Student: The target is archaeal DNA-directed RNA polymerase subunit Rpo5.

Target sequence: MAENPDITHVLVPEHQKISDKEKEELLKKYGLTGQELPKINSKDPAISHLALKVGDIVKIKRKSPTAKVSTFYRVVIDE

Starting minibinder: PAEEFVEYLKQFAGDDGEEADKAVETVVKTIKDNFDEEDAAEAATKIAKQLKKISPKLAKKFVGHLLAELGVDVAEKAAKVIKQS

All structures and effects on binding here are computed predictions, untested by experiment.

What does G64A/E76L do to the binder?

Tutor: It ranks about the same, so the starting design remains the parent sequence. Ala64 rests against target Leu32, Glu36 and Leu37, which glycine only grazes. Leu76 still touches target Lys29 and Tyr30 but gives up glutamate's salt bridge to Lys29. The added contacts, including binder Val72 and Ala75 with target Tyr30, may offset that loss.

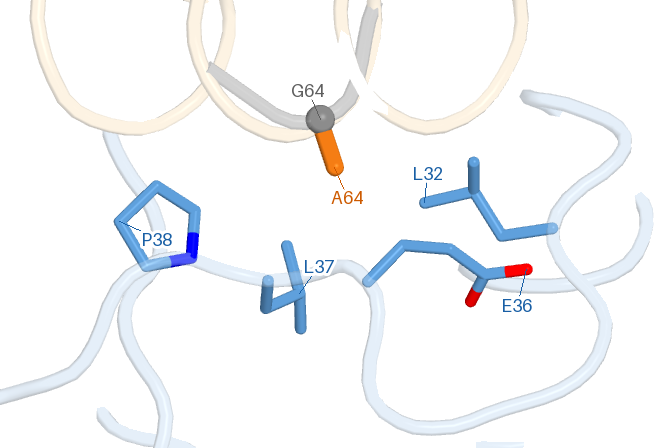
G64A beside target Leu32, Glu36, Leu37 and Pro38, with the old side chain gray, the new one orange and target residues blue. Only one of the repeated predictions is pictured each time, with dashes for its possible hydrogen bonds; only those that persist from model to model count as bonds in the text.

Student: What about K60G?

Tutor: This variant ranks worse. In the binder's fourth helix, Lys60 hydrogen-bonds to the backbone of target Gly31 and lies against Leu32. Glycine loses the bond and only brushes target Leu32 and Glu36, so a longer side chain seems useful here.

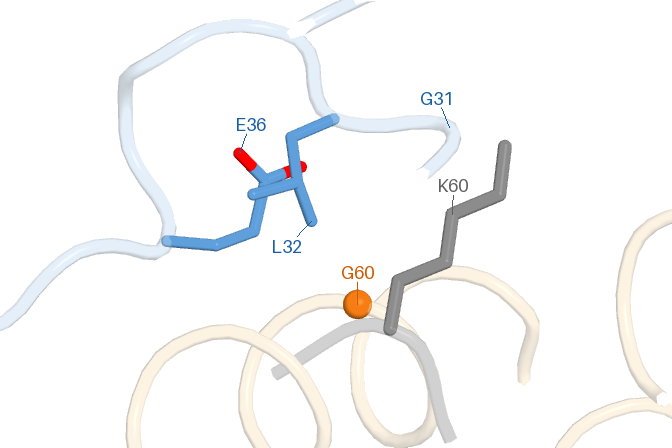
K60G with target Gly31, Leu32 and Glu36.

Student: How does K32D/A68W fare?

Tutor: It ranks far worse, with no reliable placement on the target. Aspartate should relieve repulsion between binder Lys32 and target Arg62, so suspicion falls on tryptophan, which may not fit where Ala68 meets target Pro38 and Arg74. Neither substitution is tested alone, though.

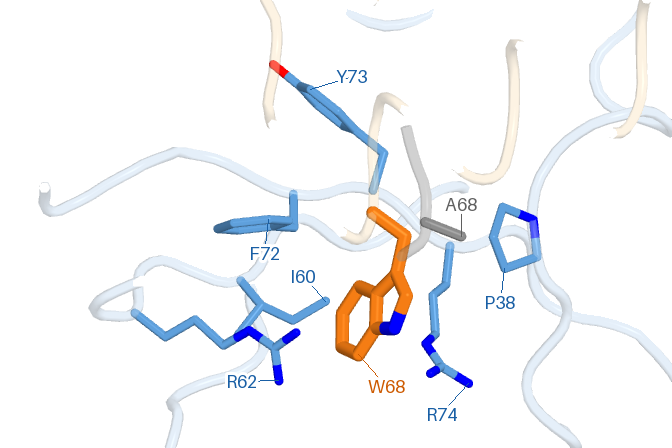
A68W among target Pro38, Arg62, Phe72, Tyr73 and Arg74.

Student: And E37D/L67S?

Tutor: The pair is predicted to be very harmful, leaving the binding arrangement uncertain. Binder Leu67 nestles against target Tyr30 and Leu37, and its backbone hydrogen-bonds to that of Tyr73. Small, polar serine probably cannot supply that hydrophobic contact. Shortening binder Glu37, in the third helix, could also strain its salt bridge with target Lys68.

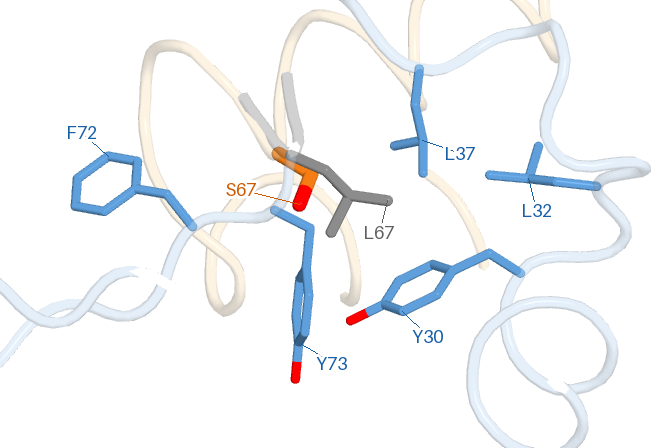
L67S overlaid on the parent's pose, near target Tyr30, Leu32, Leu37 and Tyr73.

Student: What happens with E37K/L67A?

Tutor: It also ranks far worse and yields no trustworthy complex. Lysine would put a positive charge near target Lys68, while alanine removes most of binder Leu67's hydrophobic surface. Either could be responsible.

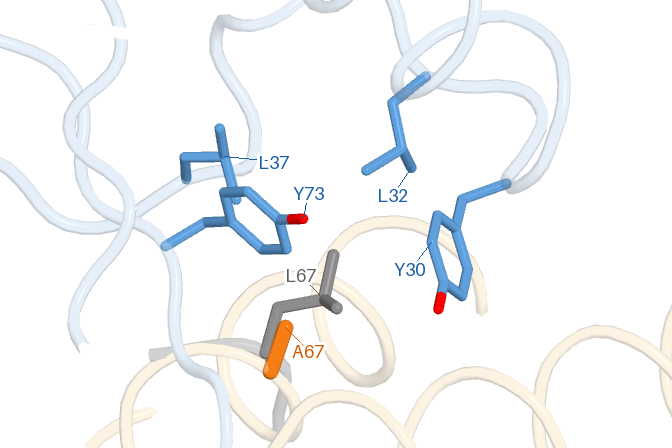
L67A overlaid on the parent's pose, beside target Tyr30, Leu32, Leu37 and Tyr73.

Student: What does A59M/A79H do?

Tutor: It ranks better and becomes the parent sequence. In the fifth helix, His79 keeps alanine's contact with target Tyr30 and adds a hydrogen bond to the Lys29 backbone, while binder Lys83 loses its bond there. Position 59 has no consistent target contact before or after, so histidine is the more visible explanation, though methionine could help indirectly.

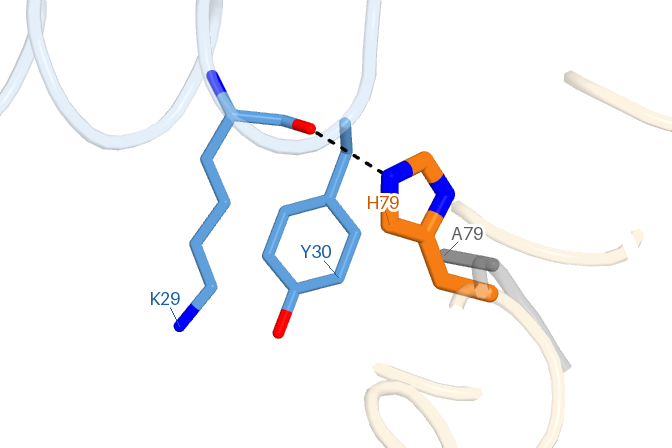
A79H with target Lys29 and Tyr30.

Student: How about V72E/H79A?

Tutor: The ranking hardly moves, and the parent sequence stays. Glu72 preserves valine's backbone bond to target Thr71 and its packing against Thr71 and Tyr73, adding a salt bridge to Lys29. Ala79 loses the bond to the target's Lys29 backbone, which binder Lys83 regains. These changes may balance.

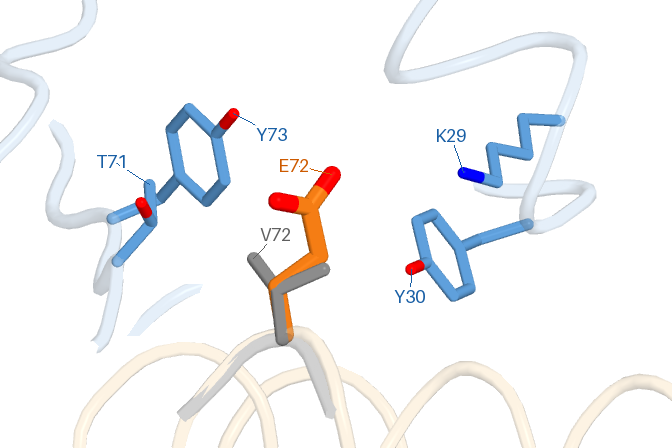
V72E beside target Lys29, Tyr30, Thr71 and Tyr73.

Student: And L67I/A68S?

Tutor: This variant ranks far worse, and its position on the target is unresolved. Isoleucine is hydrophobic but branches nearer the backbone than leucine, so it may fit poorly against target Tyr30 and Leu37. Serine could also crowd target Pro38 and Arg74.

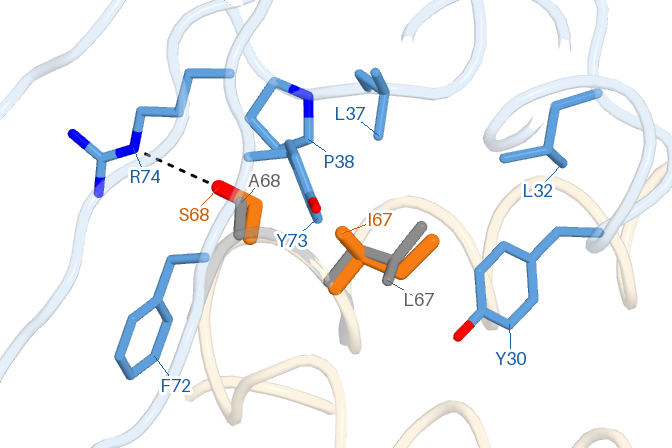
L67I/A68S among target Tyr30, Leu37, Pro38, Tyr73 and Arg74.

Student: What comes of K61Y/G71Q?

Tutor: Together they are predicted to be very harmful. Tyr61 leans on target Glu36, which lysine scarcely reaches. Gln71 meets target Ser70, whereas glycine skims Thr71 and Phe72. Binder Leu67 gains packing with target Tyr73, but binder Ala68 loses it with target Arg74. The binder's loop may need glycine's flexibility, though the contacts don't settle this.

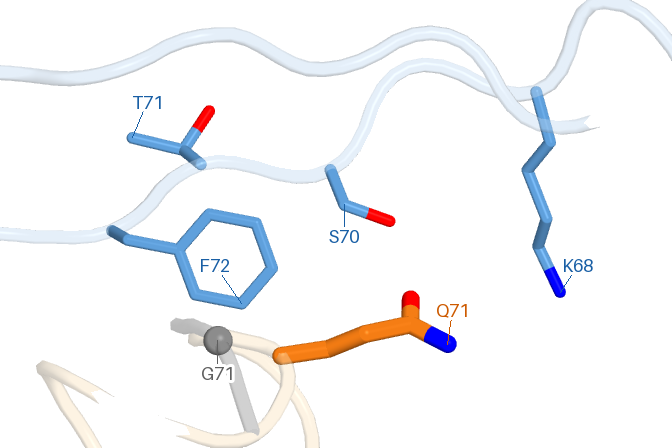
G71Q near target Lys68, Ser70, Thr71 and Phe72.

Student: How does L67V/H79M compare?

Tutor: It ranks far worse, with no dependable bound structure. Valine may be too short to reach target Tyr30 and Leu37 as leucine does, and methionine cannot reproduce histidine's hydrogen bond to the target's Lys29 backbone. Their effects cannot be separated here.

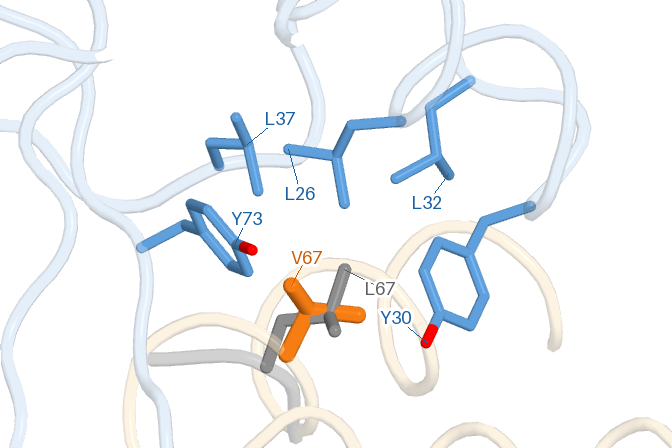
L67V among target Leu26, Tyr30, Leu32, Leu37 and Tyr73.

Student: What about A68G?

Tutor: This substitution is predicted to be helpful and joins the parent sequence. Alanine's packing against target Pro38 and Arg74 gives way to a hydrogen bond from the Gly68 backbone to Arg74. Glycine usually costs helix stability, but removing the methyl group probably lets the backbone approach the target. That would fit the poor rankings of variants carrying tryptophan or serine here.

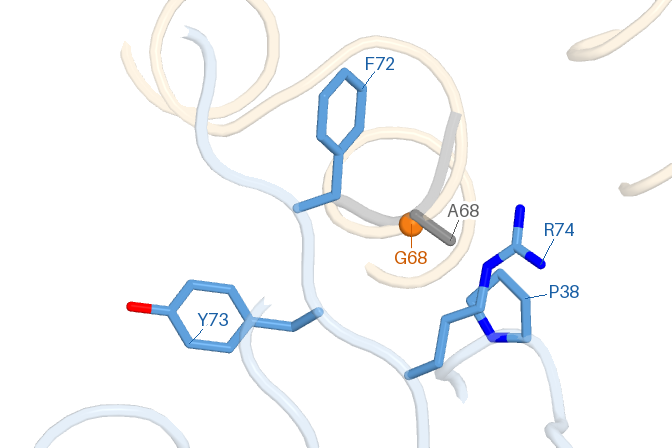
A68G with target Pro38, Phe72, Tyr73 and Arg74.

Student: And E76Q?

Tutor: It is predicted to be harmless, but isn't carried forward. Binder Glu76 forms a salt bridge with target Lys29 and a hydrogen bond with Tyr30. Glutamine hydrogen-bonds to both, suggesting that the charge is dispensable.

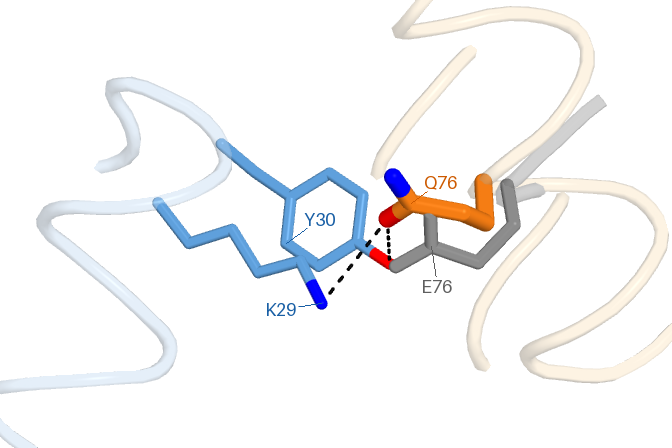
E76Q beside target Lys29 and Tyr30.

Student: What does P1Q/E69Y do?

Tutor: It ranks better, and both substitutions enter the parent sequence. Tyr69 trades glutamate's salt bridge with target Arg74 for packing against Pro38 and Arg74, surfaces that suit an aromatic ring. Binder His65 also gains a hydrogen bond to the target's Glu36 backbone. Neither residue at position 1 makes a lasting target contact, so tyrosine is the likelier contributor, although it isn't isolated.

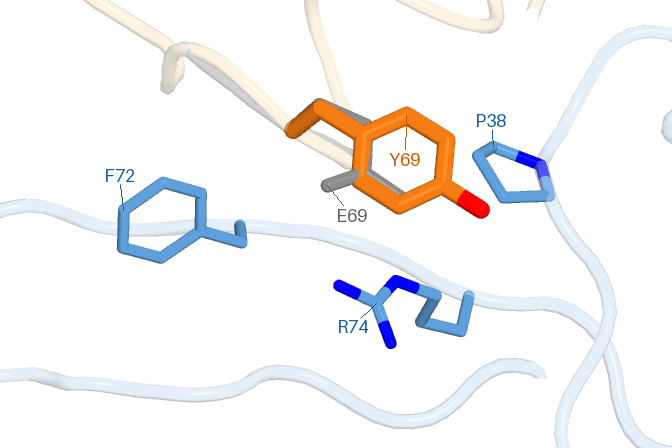
E69Y with target Pro38, Phe72 and Arg74.

Student: How does T45S/L70A fare?

Tutor: It ranks about level, so the parent sequence stands. Position 45, in the third helix, has no regular target contact either way. Leucine and alanine at 70 both merely graze target Phe72, so there is apparently little to lose.

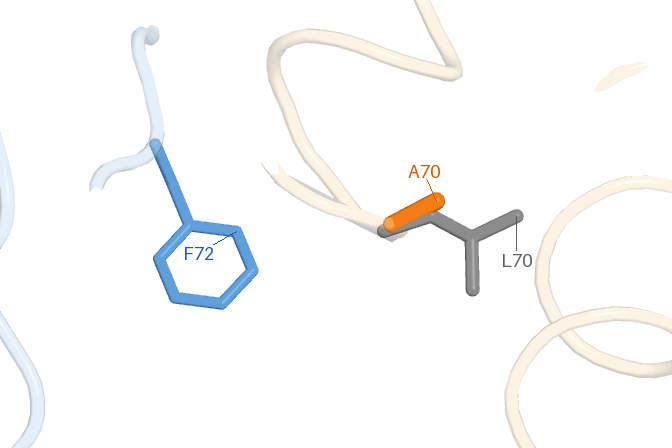
L70A beside target Phe72.

Student: What about K46V/Q84A?

Tutor: The pair is predicted to be harmless and is not kept. These positions, in the third and fifth helices, make no sustained target contact before or after. Binder Tyr69 loses its packing against target Arg74, without an evident cost.

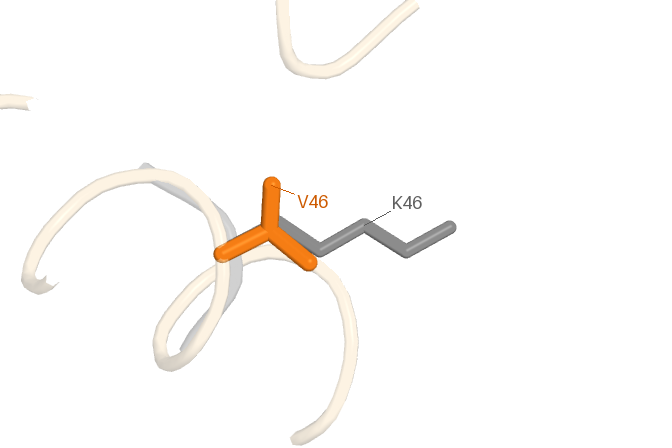
K46V, with no target residue near enough to draw.

Student: And H65M/G71W?

Tutor: That variant ranks far worse. Met65 retains histidine's contact with target Pro38 but loses the bond to the Glu36 backbone. Trp71 reaches target Ser70, and binder Leu67 gains packing with target Tyr73. Meanwhile, binder Asp21 loses its salt bridge to target Lys39, and binder Tyr69 its packing with target Arg74. Replacing the loop glycine may again disturb the fit, although losing histidine could matter too.

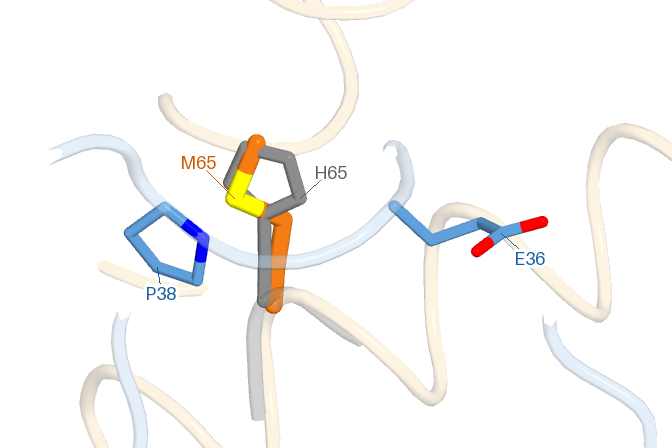
H65M with target Glu36 and Pro38.

Student: Which design ranks best overall?

Tutor: The one carrying P1Q/A59M/A68G/E69Y/A79H, which ranks far better than the start.

Final sequence: QAEEFVEYLKQFAGDDGEEADKAVETVVKTIKDNFDEEDAAEAATKIAKQLKKISPKLMKKFVGHLLGYLGVDVAEKAHKVIKQS

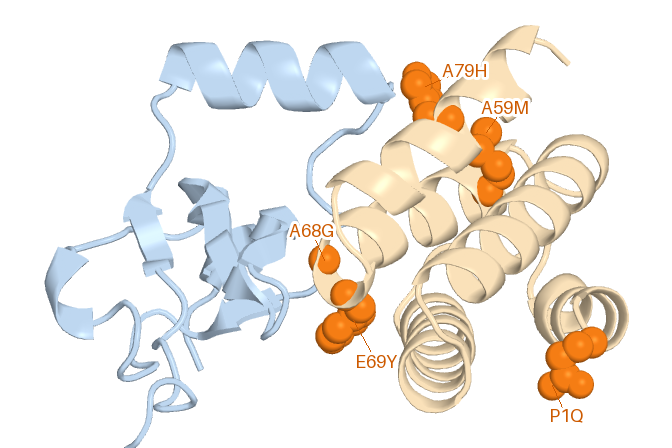
The final complex, with the target pale blue, the binder pale orange and side chains that differ from the start as orange spheres.

Student: What does this target want from a binder?

Tutor: The predictions favor an interface built on the binder's fourth and fifth helices: leucine at 67 against target Tyr30 and Leu37, glycine at 68 bonding to target Arg74, and an aromatic ring at 69 against target Pro38. Backbone bonds from binder Leu67 and Val72 hold the target strand at Tyr73 and Thr71.

Around that center, the favored design keeps Lys60, His65 and His79 for hydrogen bonds to the target backbone. Its Glu37 and Asp73 pair with target Lys68, and its Asp21 with target Lys39, while position 76 tolerates a neutral side chain.

The predictions argue against stripping the side chain from binder position 60. They also discourage replacing the binder's Leu67 or Gly71 and adding bulk at 68, though those warnings rest on paired substitutions.